Biochemist: The target is a thioredoxin family protein from Actinotalea fermentans, possibly a single domain of it.

Its sequence is: MGSDGRVVLYVRAGCHLCATGREVVAGVTEELGVPFNEVDIDVSPSTRSLFGELVPAVTVDGVLVDHWRIDPMRLRRALAGSA

The starting minibinder, 76 residues long, is: SSDLANMTPDEIEEMYDIIERAIDKYARRVHNGEVDPGKPEELSLEQIMNGIEYLRRAHPEKGDELERKLRRKLAQ

This is the structural model for those sequences.
């Protein structure tokens, strides 16, 4: 629960690792019943500067959780809090 | 689970390429005095090393090659 878009996946077009990262993020967020937002870093010069060689990257509440090869367990732990 | 090595050859190559570019970008910033350790969202040495270690688990030789490149670039 919480605000819309707690989970943000940063990507860029033509990125094979990003497609795989999207599958992981979509799977984890669906499992936990929360939404995620996807941001194409190339539509904003500032976002491109921050994330350029770091995509795919996933943040939860603005905090970087993982990048490049996104571990579903790490994302689950970031979203679940205490178990 | 043995899924850490579950990267396709295309994904390994793409990960190698993006880490290589990240090393080049990071080294340029260090060389130019532009590294700001107080900006946690910027490309950092820790993020590069984490990526190298991940790739090394899937492909040891490519991981070692990238670490050698990183060390060489930072020594320049």
């Amino acid at each position: 629960m919480g605000s819309d878009g707690r989970v943000v996946l940063y990507v860029r077009a033509g990125c094979h690792l990003c497609a795989t990262g999207r599958e992981v993020v979509a799977g984890v967020t669906e499992e936990l019943g929360v939404p995620f937002n996807e941001v194409d870093i190339d539509v904003s010069p500032s976002t491109r500067s921050l994330f350029g060689e770091l995509v795919p990257a996933v943040t939860v509440d603005g905090v970087l959780v993982d990048h490049w090869r996104i571990d579903p367990m790490r994302l689950r732990r970031a979203l679940a809090g205490s178990a | 689970s043995s899924d850490l090595a579950n990267m396709t050859p295309d994904e390994i190559e793409e990960m190698y390429d993006i880490i290589e570019r990240a090393i080049d970008k990071y080294a340029r910033r260090v060389h130019n005095g532009e590294v700001d350790p107080g900006k946690p969202e910027e490309l950092s040495l820790e993020q590069i090393m984490n990526g190298i270690e991940y790739l090394r688990r899937a492909h040891p030789e490519k991981g070692d090659e990238l670490e050698r490149k990183l060390r060489r670039k930072l020594a320049q």

Where does it sit?

Structural biologist: On a surface spanning target Cys15 to Thr20, the loop from Glu53 to Val55, and His67 to Arg69. The structures are computed, so every effect on binding is a prediction rather than a measurement. Each candidate is compared with the reference, the best design so far.

Biochemist: Binder Arg21 forms a salt bridge with target Glu53, while loop residue Leu43 has no steady partner. What is the expected outcome of R21M with L43M?

Structural biologist: Probably diminished binding, and the binder cannot be placed reliably. Losing the charge may matter, but the mutations cannot be judged separately.

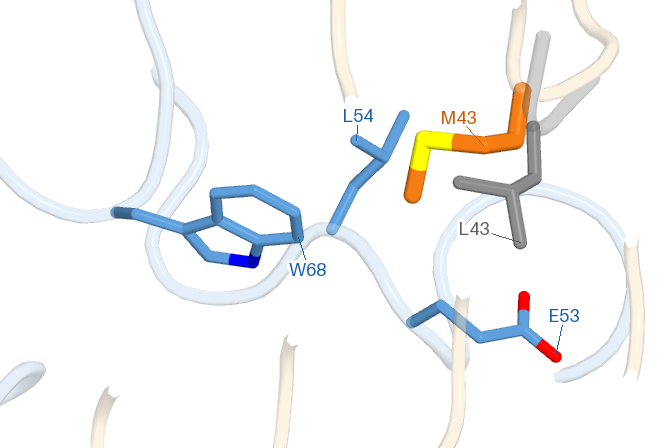
L43M near target Glu53, Leu54 and Trp68, with the old side chain gray, the new one orange and target residues blue. These views use one predicted model apiece and draw its polar contacts as dashes; a bond that most other predictions lack is treated as absent in the text.

Biochemist: Ile18, in the binder's first helix, rests against target Glu53 and Trp68. Is predicted binding up, down or flat after I18Q?

Structural biologist: Up, making this the reference. Glutamine keeps those contacts and hydrogen-bonds to target Trp68 and the backbone of Leu54 and Val55. Satisfying these polar groups probably explains the gain. The salt bridge to Glu53 also passes from binder Arg21 to Lys25.

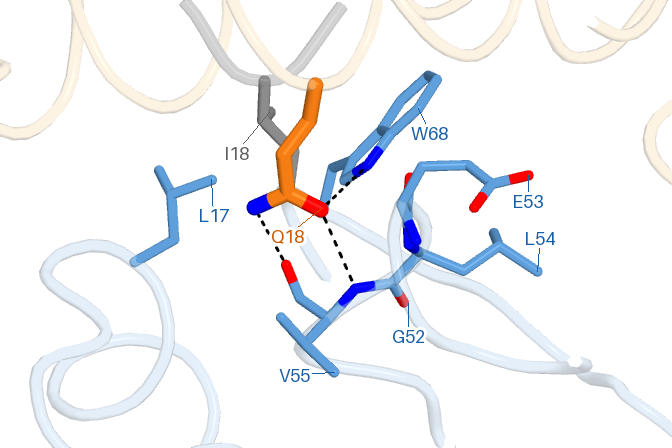
I18Q among target Glu53, Leu54, Val55 and Trp68.

Biochemist: On the same helix, Glu14 lies against target Cys15 and hydrogen-bonds to the backbone of His16 and Leu17. How does E14R alter recognition?

Structural biologist: Predicted recognition worsens sharply, with no dependable bound arrangement. Backbone NH groups there probably need an acceptor, which arginine's side chain cannot supply.

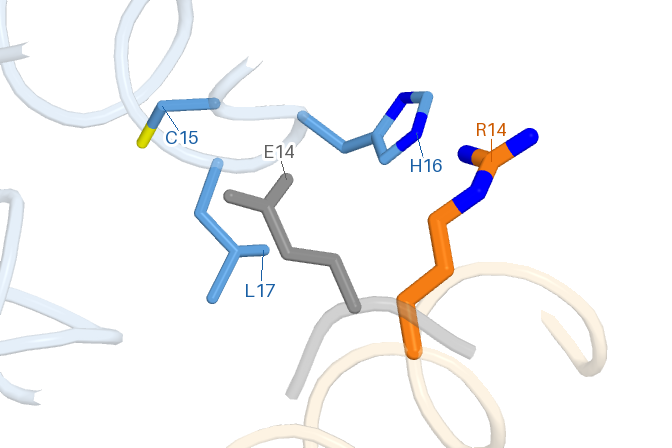
E14R beside target Cys15, His16 and Leu17.

Biochemist: Glu42, in a binder loop, makes no lasting target contact. With E42P as the only difference, would binding stay the same?

Structural biologist: No, it is predicted to increase, and the mutation is kept. Proline grazes target Leu50, Leu54 and Leu64. It may stiffen the loop and suit those nonpolar neighbours better than a charge does.

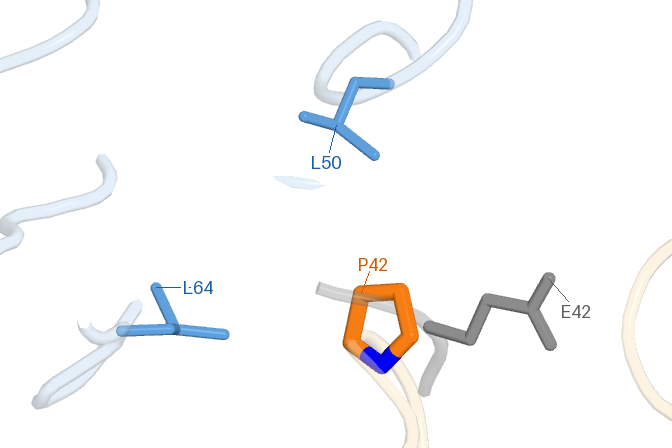
E42P near target Leu50 and Leu64.

Biochemist: In the binder's loops, Ser2 has no steady partner and Leu43 now brushes target Leu54. Could S2N with L43F boost binding?

Structural biologist: No, predicted binding stays about level, so neither is kept. Phe43 lies against target Glu53 and Leu54 without evident benefit, and Asn2 remains unengaged.

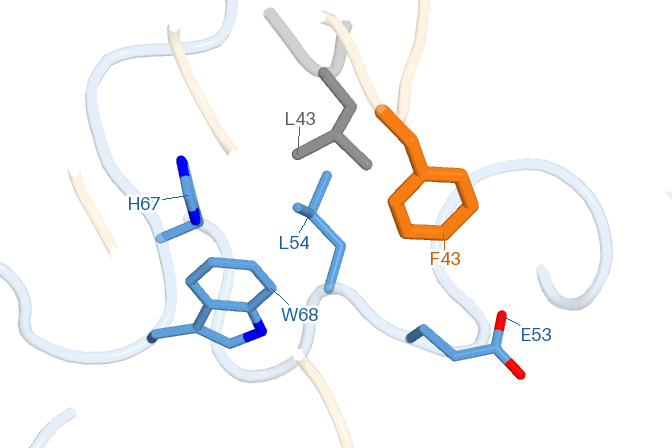
L43F near target Glu53, Leu54, His67 and Trp68.

Biochemist: Glu11, in the first helix, touches target His16 and Leu17, hydrogen-bonds to Thr20 and forms a salt bridge with Arg69. What should we expect from E11K?

Structural biologist: Much weaker predicted binding, with the binder's placement uncertain. Lysine probably turns attraction to Arg69 into repulsion.

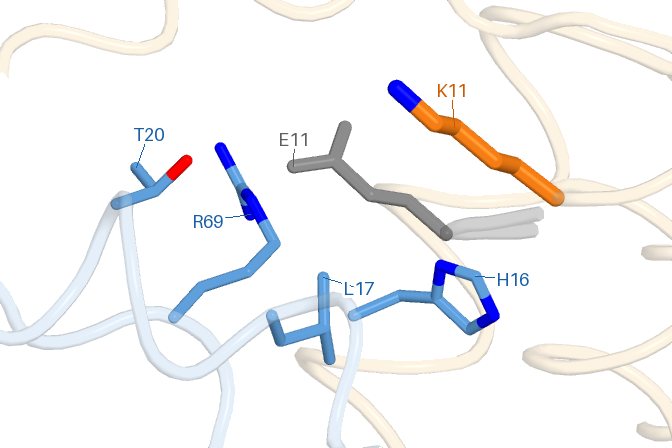
E11K among target His16, Leu17, Thr20 and Arg69.

Biochemist: Back to binder Glu14, which holds the target backbone at His16 and Leu17. Up, down or flat after E14D?

Structural biologist: Roughly flat in the prediction, so Glu14 stays. Aspartate loses contact with target Cys15 but keeps the backbone hydrogen bonds, suggesting that the carboxylate matters more than its reach.

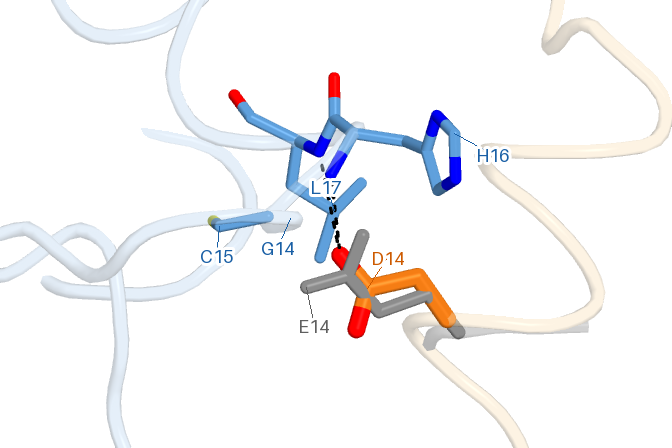
E14D beside target Cys15, His16 and Leu17.

Biochemist: Gln47, in the binder's second helix, leans on target His67. How does Q47N change recognition?

Structural biologist: Modelled recognition improves greatly, giving a new reference. Asn47 touches His67 and makes a backbone hydrogen bond with it, while binder Pro42 reaches target Phe51. The shorter amide may let this region settle more snugly.

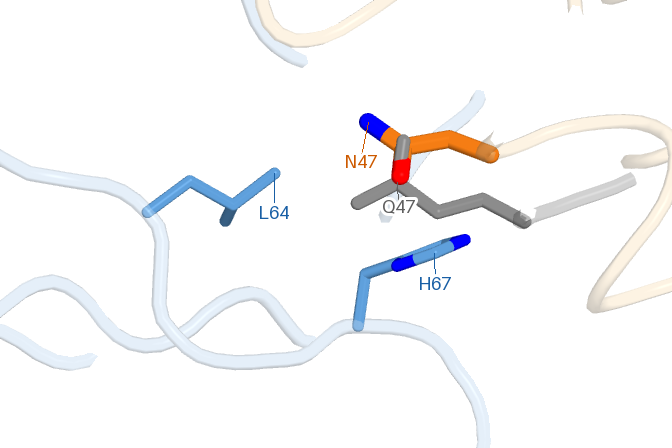
Q47N near target Leu64 and His67.

Biochemist: Binder Glu11 still pairs with target Thr20 and Arg69. Would binding remain the same with E11W alone?

Structural biologist: No, it is expected to fall steeply. Tryptophan touches target Leu17 and Arg69 but loses the hydrogen bond and salt bridge, and binder Met7 and Met15 lose Arg69. A new bridge from binder Asp3 to Arg69 apparently cannot replace the acid at position 11.

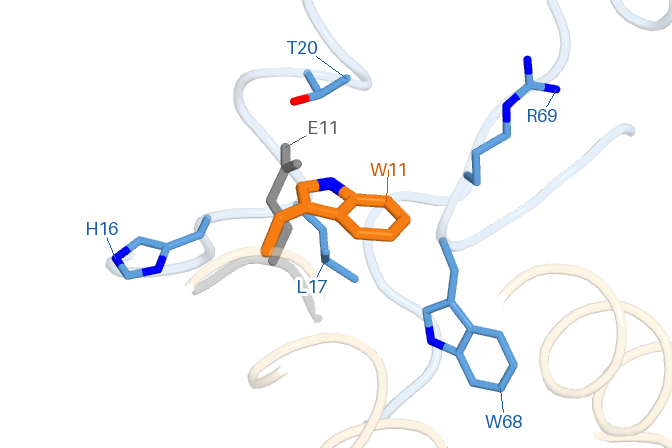
E11W among target Leu17, Thr20, Trp68 and Arg69.

Biochemist: Binder Asn47 sits against target His67. Could N47L strengthen binding?

Structural biologist: No, predicted binding drops. Leucine keeps the backbone hydrogen bond and adds contact with target Leu64, so the contacts don't explain the loss.

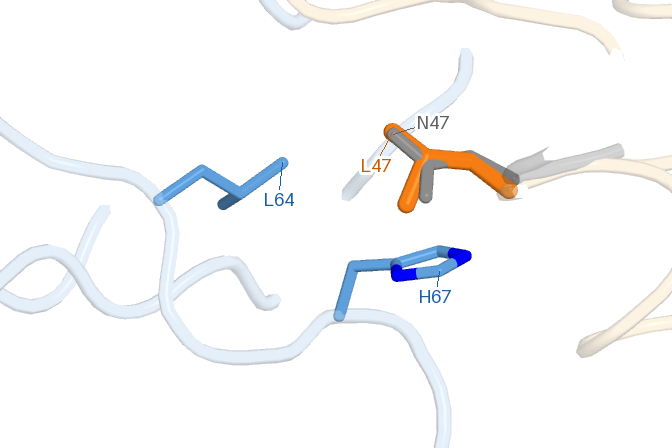
N47L near target Leu64 and His67.

Biochemist: Asp10, in the first helix, touches target His16. What is the expected effect of D10E?

Structural biologist: Probably unchanged binding, so Asp10 remains. Glutamate makes the same contact, and its length seems to add nothing.

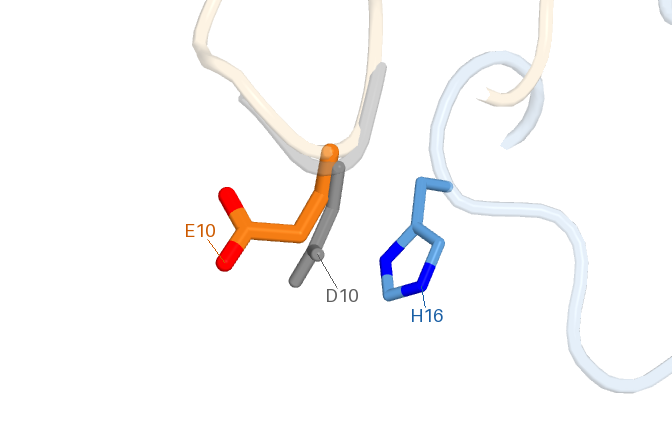
D10E beside target His16.

Biochemist: Ile48, in the second helix, just skims target Trp68. Up, down or flat after I48F?

Structural biologist: Far down, by prediction. Phenylalanine presses against Trp68, while binder Gln18 loses its packing against target Val55. The bulky ring may disturb that neighbouring fit.

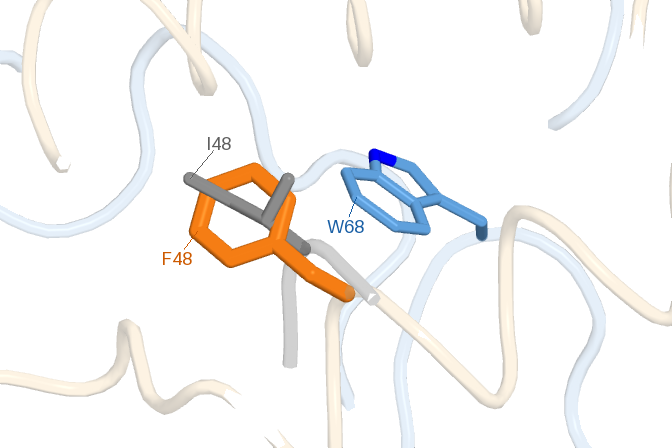
I48F beside target Trp68.

Biochemist: Lys25, in the first helix, now hydrogen-bonds to the backbone of target Ser49. How does K25N affect recognition?

Structural biologist: Computed recognition is much worse. Asparagine loses that bond and only brushes target Glu53, probably because it is too short to span the gap.

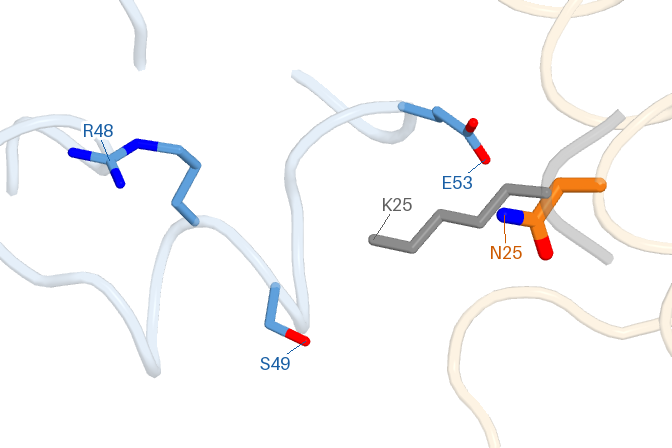
K25N near target Arg48, Ser49 and Glu53.

Biochemist: Take binder Ile48 again, at the edge of target Trp68. Would binding hold steady with I48V?

Structural biologist: Yes, it is predicted to stay about the same, and Ile48 is retained. Valine also touches Trp68 lightly, so trimming seems tolerated where enlargement is not.

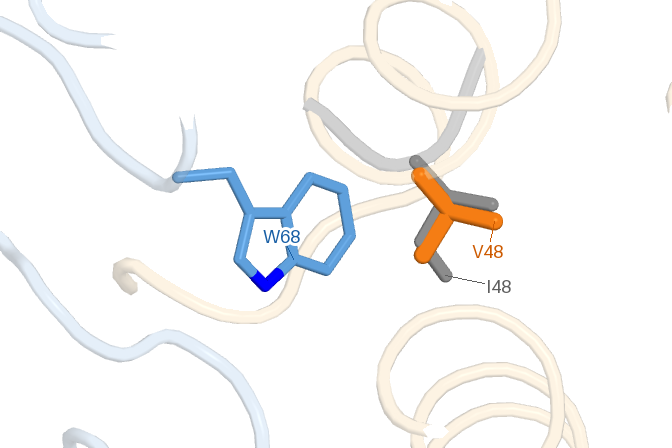
I48V beside target Trp68.

Biochemist: Binder Gln18 hydrogen-bonds to target Trp68 and the backbone of Leu54 and Val55. Could Q18N improve binding?

Structural biologist: No, it is expected to reduce it. Of those bonds, asparagine keeps only that to Val55, suggesting that glutamine's reach matters. Binder Arg21 also comes near the like-charged target Arg12.

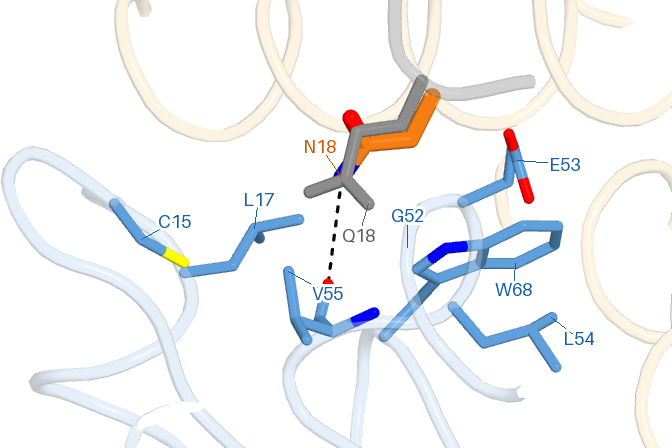
Q18N among target Leu54, Val55 and Trp68.

Biochemist: In the second helix, Asn50 has no stable partner, while Tyr54 touches and hydrogen-bonds to target Arg69. What is expected from N50D with Y54K?

Structural biologist: Improved predicted binding, and both are carried forward. Asp50 touches target His67 and forms a salt bridge with Arg74. Lys54 pairs with target Asp66 and hydrogen-bonds to the backbone of His67 and Arg69. Binder Asp3 and Leu4 also engage Arg69. Each new charge has a like charge nearby too, but the attractions seem to prevail. Neither mutation can take sole credit.

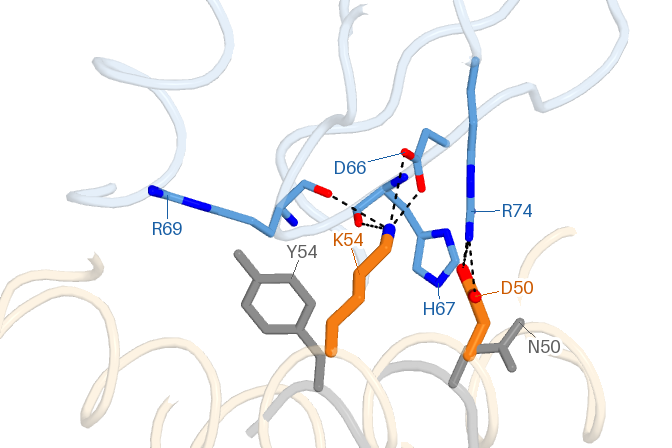
N50D and Y54K facing target Asp66, His67, Arg69 and Arg74.

Biochemist: In this reference, binder Asn47 still meets target His67. Up, down or flat with N47L here?

Structural biologist: Predicted binding is down again. Leucine keeps the His67 contacts and adds target Leu54 and Leu64, but binder Asp10, Glu14 and Met15 lose packing against target His16, Cys15 and Leu17, respectively. Leucine may seat the binder less well than a small amide does.

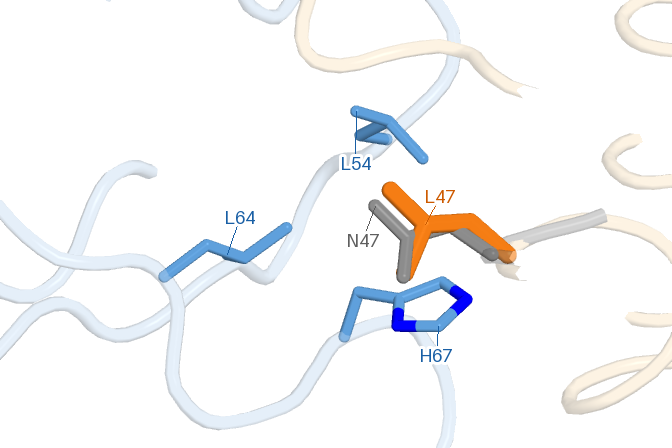
N47L near target Leu54, Leu64 and His67.

Biochemist: Which candidate is best overall?

Structural biologist: The one carrying I18Q, E42P, Q47N, N50D and Y54K. Its predicted binding is far better than the start's, and its interface is modelled with confidence.

Its sequence is: SSDLANMTPDEIEEMYDQIERAIDKYARRVHNGEVDPGKPEPLSLENIMDGIEKLRRAHPEKGDELERKLRRKLAQ

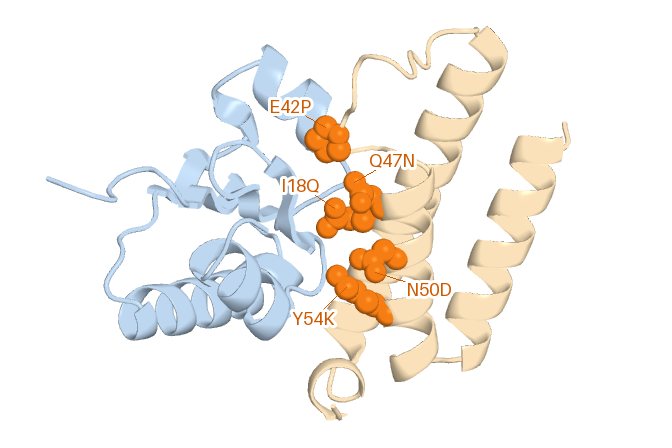
The final complex, with the target pale blue, the binder pale orange and side chains that differ from the start as orange spheres.

Biochemist: What does this target want from a binder?

Structural biologist: Along the binder's first helix, the predictions favor glutamate at 11 for target Thr20 and Arg69, and either acid at 14 for the backbone of His16 and Leu17. They favor glutamine at 18 to link target Leu54, Val55 and Trp68, and a long lysine at 25 to reach Ser49. Binder Met15, Ile19 and Ala22 provide nonpolar packing around Trp68.

Elsewhere they favor proline at 42 beside target Leu50 and Phe51, asparagine at 47 against His67, and binder Asp50 and Lys54 together opposite target Arg74 and Asp66. They disfavor positive charge at 11 or 14, large rings at 11 or 48, shortening 18 or 25 to asparagine, and leucine at 47, even though it touches more of the target.